The target is an abasic site processing protein from Burkholderiales: MRSTGFSGLGRGRHTHGLILVDAFYENVAGPDGKNIVLEFRPDPPQTLLVACVWSHWRASKPGEQDLLSFAIITDDPPPEIAEAGHDRCPVAIKQENIDAWLNPEPRNLDASDAILEDKLRPYYVHRLAP

Our starting nanobody is: QVQLQESGGGLVQAGGSLRLSCTTSGFTVSRAAVSWFRQAPGEEREFVGAIRRKSGNTYYADSVKGRFTISRDNAKNTFYLQMNSLKTEDTAVYYCAAALVDLAHLNLEGNYDYWGQGTQVTVSS

Here is the predicted structure of the unmutated complex.
């Protein structure tokens, strides 16, 4: 979606989530400066549990529907992604951190950040998206 | 408690420059991002630019690229919006906002949990 400018919706509580990812797709500047799409995936192949947050926005007026939104959590790109021209990378959660990630202590932002810093770090390869 | 406070707004002639400050407190998370948004009277709030705390990478709306620069001073817990070559269409209330997790889409205001109260910038012809 190319829409800019969300307004008129109340912000809900953020909830930690995970999504299963085999590959992710990113826009980068191609050799001529035009947009191209790269497919990134771990090598060797594996399914990643990528950290996200989601919010349930309660409708504030009669007749409006609640809104559910998701956001992928990212970090700085590892060198192979940076060299491919992309400036961020999804955060894969280690198996041993899943329970703590999904059941955070309220207001303990440092614990959640520590889980994200202790991320699974596969090597990523890329190709032009099919 | 996370808090953001903008300062440095005011009246400036077109073509002039102004530097806004956003002083932050109450967060230490390594992947936080700070962004600037603005809202002109009768308009929707729009993204101006953002800086990622960990990398320092900056991002700008097309309407301000080349004229506005975001920077930070970690010792002062302060982020800056340097606005050069100001135009009357830059007149707005400017807000800083923070996300305490690093998010894929920095330009979505719904992704920011913490907001300053805003500072008025008025550009006269």
């Amino acid at each position: 979606m190319r829409s800019t400018g969300f307004s008129g919706l109340g912000r809900g509580r953020h909830t930690h989530g995970l999504i299963l990812v085999d590959a992710f797709y990113e826009n980068v500047a191609g050799p001529d400066g035009k947009n191209i799409v790269l497919e990134f995936r771990p090598d060797p192949p594996q399914t990643l549990l990528v950290a996200c947050v989601w919010s349930h926005w309660r409708a504030s007026k009669p007749g409006e529907q609640d809104l559910l939104s998701f956001a992928i959590i990212t970090d700085d790109p590892p060198p192979e992604i940076a060299e491919a021209g992309h400036d961020r990378c999804p955060v894969a959660i280690k198996q041993e951190n899943i329970d703590a990630w999904l059941n955070p202590e309220p207001r303990n932002l440092d614990a959640s950040d520590a889980i994200l810093e202790d991320k699974l770090r596969p090597y990523y390869v890329h190709r032009l998206a099919p | 408690q996370v808090q953001l406070q903008e300062s440095g707004g005011g009246l400036v002639q077109a073509g002039g420059s102004l530097r806004l400050s956003c002083t932050t407190s109450g967060f230490t998370v390594s992947r936080a991002a700070v962004s600037w948004f603005r809202q002109a009277p009768g308009e929707e709030r729009e993204f101006v630019g953002a800086i990622r705390r960990k990398s320092g990478n900056t991002y700008y709306a097309d309407s301000v690229k080349g004229r506005f620069t975001i920077s930070r001073d970690n010792a002062k817990n302060t982020f800056y919006l340097q606005m050069n070559s100001l135009k009357t269409e830059d007149t707005a209330v400017y807000y800083c906002a923070a996300a305490l997790v690093d998010l894929a889409h920095l330009n979505l205001e719904g992704n920011y949990d913490y907001w300053g109260q805003g500072t008025q910038v008025t550009v006269s012809s």

The site combines target strands carrying Trp57, Ala71 and Ile73, loops carrying Thr74, Asp75 and Arg88, and an acidic helical stretch with Asp110, Asp113 and Glu117. Numbering runs sequentially along each chain, without an antibody scheme. The structures are computed rather than measured, so take every effect on binding as a prediction.

## Design 1: Y59I

We begin in the binder's CDR2 with Y59I, replacing a tyrosine that rests against target Asp87 and hydrogen-bonds to it. The change is predicted to be neutral, so we keep the starting design. The binder shifts and isoleucine finds no lasting partner, which suggests that the contact is dispensable.

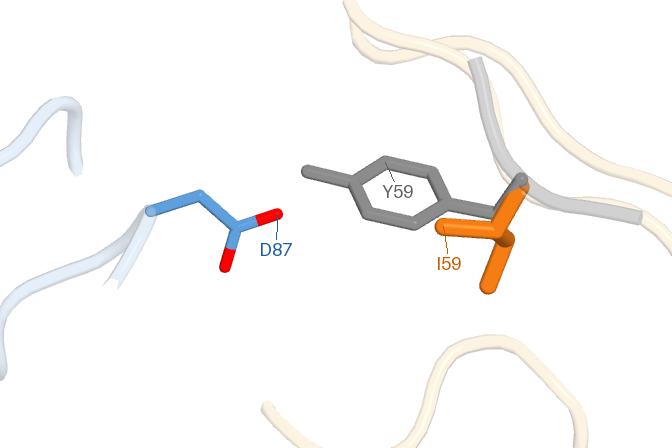
Y59I beside target Asp87, with the old side chain gray, the new one orange and the target blue. Throughout, dashed lines are the polar contacts of just the one model drawn; the discussion ignores those that don't recur across predictions.

## Design 2: A104I

In CDR3, A104I enlarges an alanine whose backbone hydrogen-bonds to target Ile72 and Arg88. The predicted effect is neutral, and alanine stays. Isoleucine keeps both bonds and leans on target Ile72 and Thr74 in a shifted pose, but extra packing alone seems to buy little.

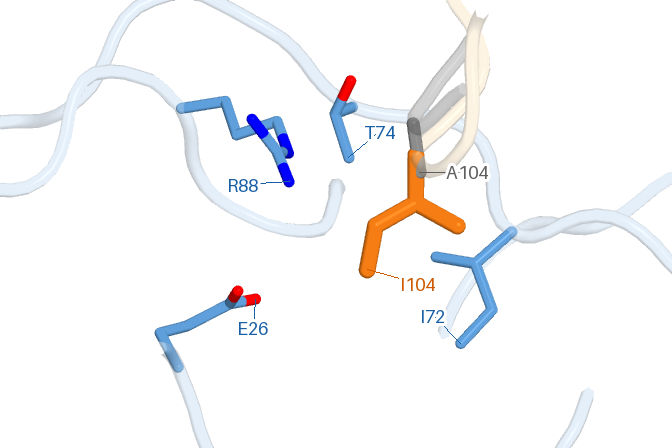
A104I with target Ile72, Thr74 and Arg88.

## Design 3: Y112D

Y112D replaces a CDR3 tyrosine that just grazes target Arg11. This design is expected to be a weaker binder, and we drop it. It cannot be placed reliably on the target, so we can only guess that a short, charged side chain is unwelcome here.

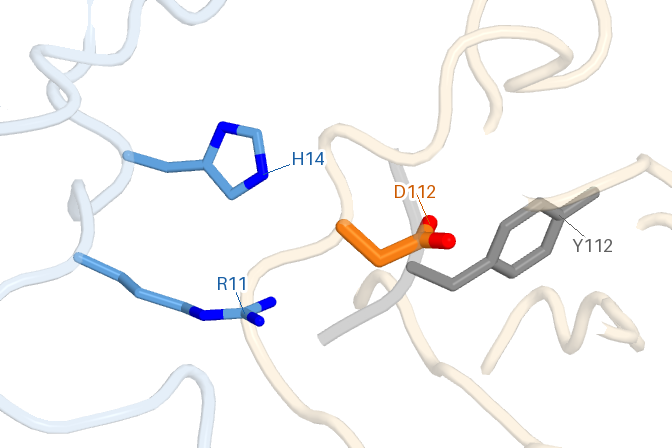
Y112D near target Arg11 and His14.

## Design 4: T28R

Over in CDR1, T28R puts arginine where threonine has no consistent target contact. The change is predicted to be deleterious, so the starting design stands. The modeled pose is uncertain, leaving no contacts to explain why.

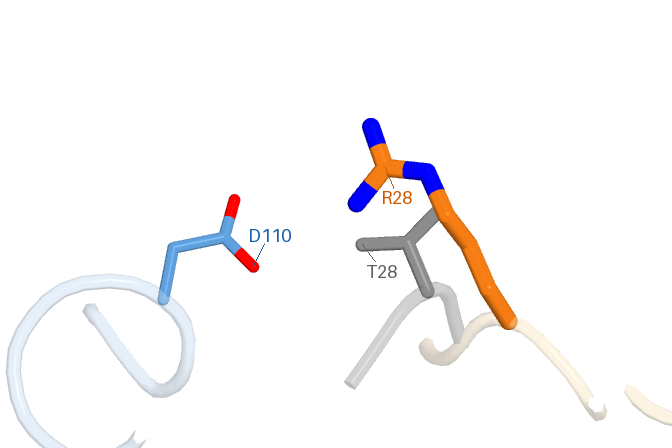
T28R near target Asp110.

## Design 5: A104D

A104D returns to the alanine with backbone bonds to target Ile72 and Arg88. It is predicted to be beneficial, giving us a new best design so far. As the binder repositions, aspartate keeps the Ile72 bond, packs against target Ile72 and Thr74, and forms a salt bridge with Arg88. Isoleucine offers similar packing without a gain, so charge is the likely difference.

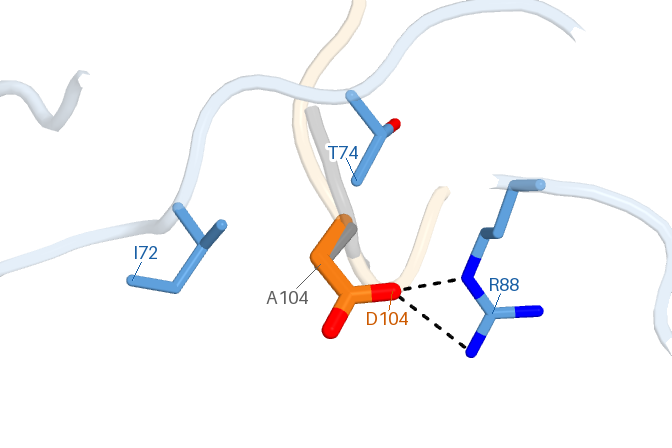
A104D with target Ile72, Thr74 and Arg88.

## Design 6: G110L

On top of A104D, G110L adds a side chain to a CDR3 glycine that only brushes target His14. We get what is expected to be a stronger binder, and carry both changes forward. The pose adjusts and leucine lies against target Trp57, probably burying nonpolar surface that glycine cannot cover.

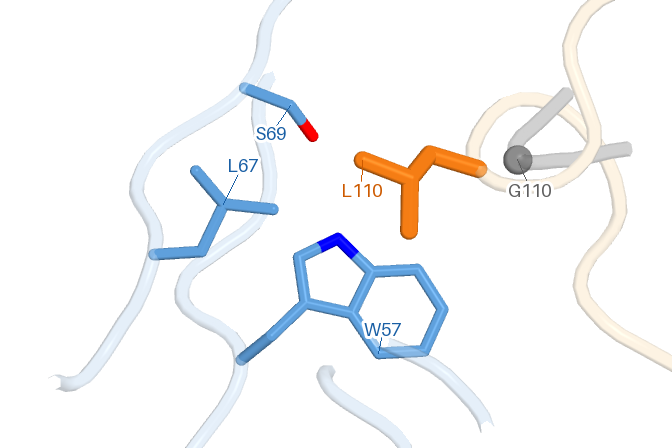
G110L with target Trp57, Leu67 and Ser69.

## Design 7: S55R

S55R replaces a CDR2 serine in faint contact with target Asp76. The predicted effect is deleterious, so serine remains. Arginine does pack against Asp76, but binder Arg52 stops packing against target Arg88, perhaps because the added bulk disturbs the loop.

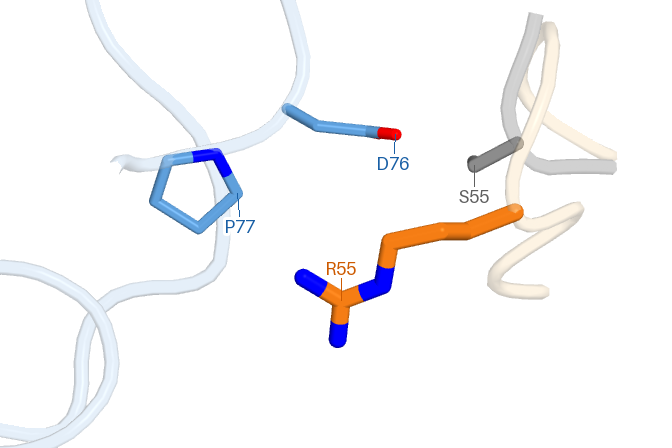
S55R beside target Asp76 and Pro77.

## Design 8: L103N

Now consider L103N, at a CDR3 leucine nestled against target Ala71 and Ile73. This is expected to be a much weaker binder, and we discard it. No reliable pose emerges. A plausible reason is that a polar amide gives up water here without finding good hydrogen-bond partners.

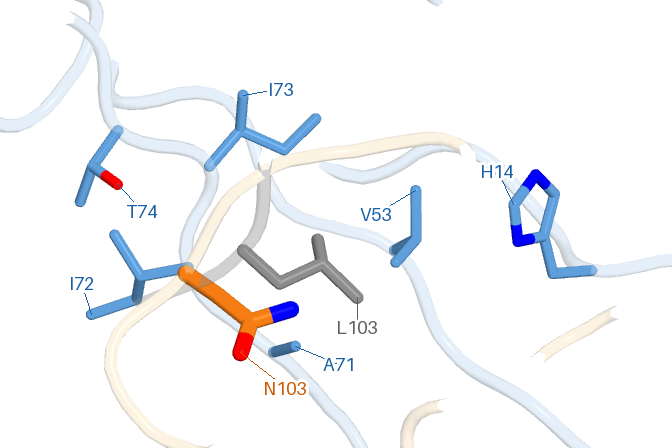
L103N with target Val53, Ala71 and Ile73.

## Design 9: R52A

R52A trims a CDR2 arginine that hydrogen-bonds to target Thr74 and lies against the like-charged target Arg88. It is predicted to be deleterious and is left behind. Alanine makes no steady contact, and binder Tyr59 and Asp104 lose packing, although Asp104 gains a hydrogen bond. The arginine's contacts apparently outweigh any repulsion.

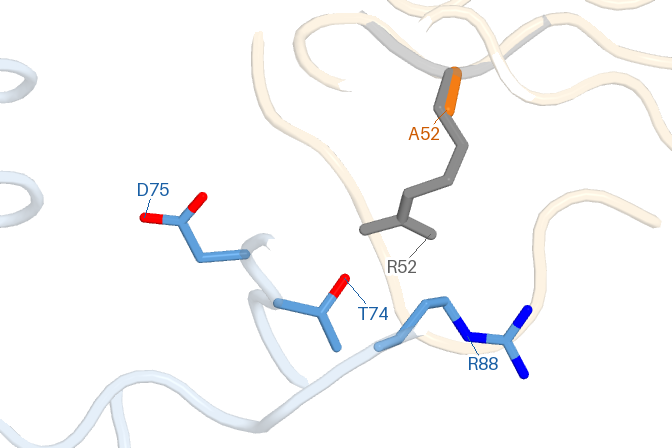
R52A with target Thr74, Asp75 and Arg88.

## Design 10: D102F

With D102F, we swap a CDR3 aspartate whose backbone pairs with that of target Thr74. The change is predicted to be strongly deleterious, so aspartate stays. Phenylalanine preserves the bond and packs against target Thr74 and Asp75, but the binder moves. Its Arg31 and Arg53 lose salt bridges to target Asp110 and Asp113, and new CDR1 contacts seem unable to compensate.

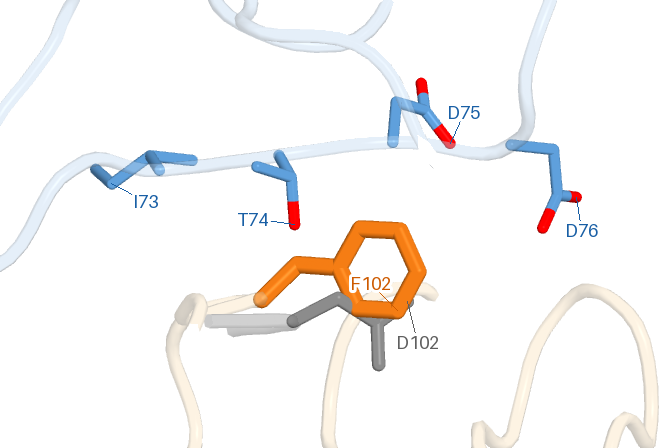
D102F with target Ile73, Thr74, Asp75 and Asp76.

## Design 11: Y114D

Y114D alters a CDR3 tyrosine that hardly reaches target Arg11. Its predicted effect is neutral, and we do not adopt it. Aspartate makes equally marginal contact, suggesting that a nearby opposite charge is not enough.

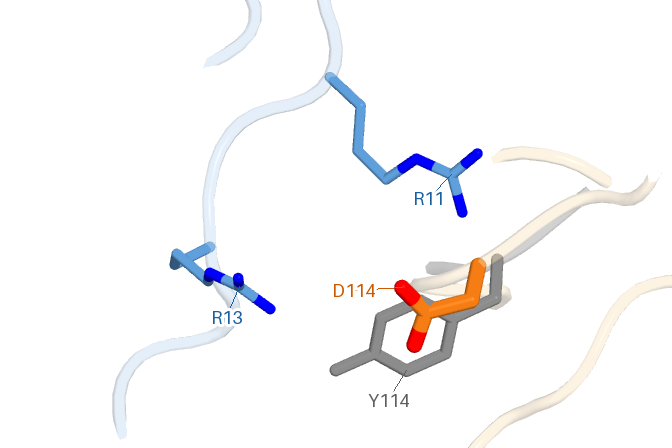
Y114D near target Arg11 and Arg13.

## Design 12: D113S

D113S concerns the binder's own Asp113, which packs against and hydrogen-bonds to target His14 while its backbone bonds to target Arg11. A weaker binder is expected, so we keep aspartate. Serine retains only the His14 hydrogen bond, and binder Arg52 and Tyr59 lose packing. A new salt bridge from binder Glu44 to target Arg2 apparently cannot cover those losses.

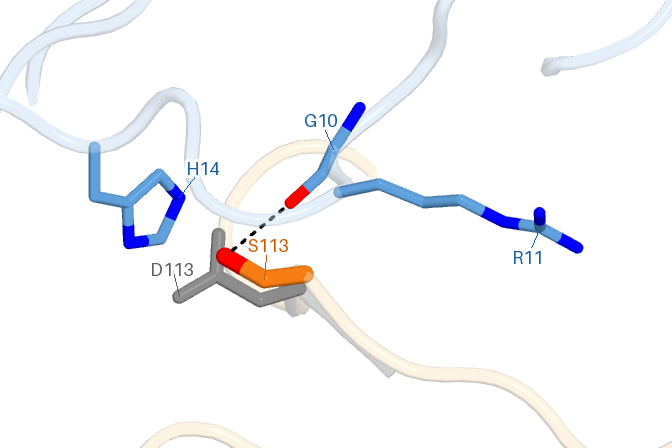
D113S with target Gly10, Arg11 and His14.

## Design 13: L103V

L103V revisits the leucine on target Ala71 and Ile73. This change is predicted to be neutral, and leucine remains. Valine reaches only Ala71, yet fares far better than asparagine, so nonpolar character probably matters more than exact size.

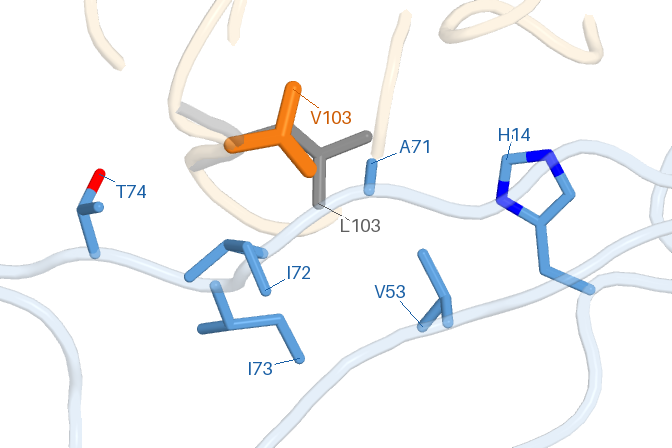
L103V with target Val53, Ala71 and Ile73.

## Design 14: K54Y

K54Y replaces a CDR2 lysine that forms salt bridges with target Asp75 and Glu117, close to target Lys119. The result is expected to be a far weaker binder, and we set it aside. Tyrosine merely skims this acidic patch, so the lost charge pairing is the likely cause.

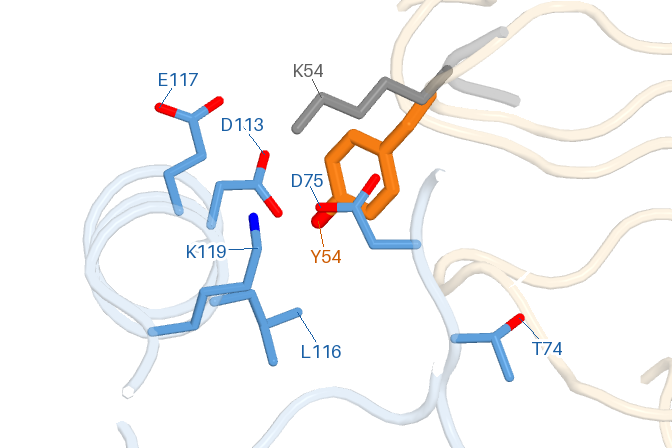
K54Y with target Asp75, Asp113, Leu116, Glu117 and Lys119.

## Design 15: Y112M

Y112M takes us back to binder Tyr112, now in glancing contact with target Trp57. The change is predicted to be beneficial, and we keep it. Methionine's backbone hydrogen-bonds to target Arg11, binder Asn107 gains a bond to target Phe70, and the backbone of binder Leu110 gains bonds to target Ser55 and Trp57. Meanwhile, binder Tyr59 leaves target Asp87. Since methionine's own bond uses its backbone, the flexible, uncharged side chain may help indirectly, letting CDR3 settle as neither tyrosine nor aspartate does.

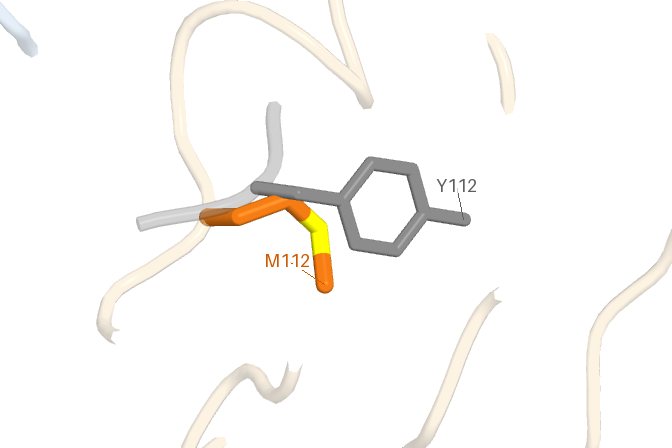
Y112M, with no target residue close enough to be drawn.

## What this target wants

The best design overall combines A104D, G110L and Y112M, and is expected to be a much stronger binder than the start: QVQLQESGGGLVQAGGSLRLSCTTSGFTVSRAAVSWFRQAPGEEREFVGAIRRKSGNTYYADSVKGRFTISRDNAKNTFYLQMNSLKTEDTAVYYCAAALVDLDHLNLELNMDYWGQGTQVTVSS

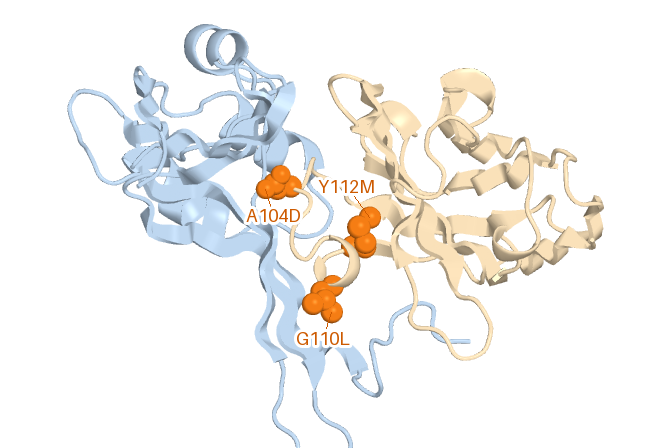
The final complex, with the target pale blue, the binder pale orange and the changed side chains as orange spheres.

The predictions favor a CDR3 whose backbone at 102 and 104 pairs with target Thr74 and Ile72. Around that anchor, they favor a nonpolar side chain at binder 103, aspartate at 104 facing target Arg88, leucine at 110 against target Trp57, methionine at 112, and aspartate at 113 beside target His14. In CDR2, they favor keeping Arg52 for target Thr74 and Lys54 for target Asp75 and Glu117, while binder Arg31 and Arg53 meet the acidic helix.

Binder positions 59 and 114 look more forgiving, but the predictions argue against arginine at 28 or 55 and aspartate at 112. Above all, they warn against making 103 polar, putting a bulky ring at 102, or giving up the positive charge at 54.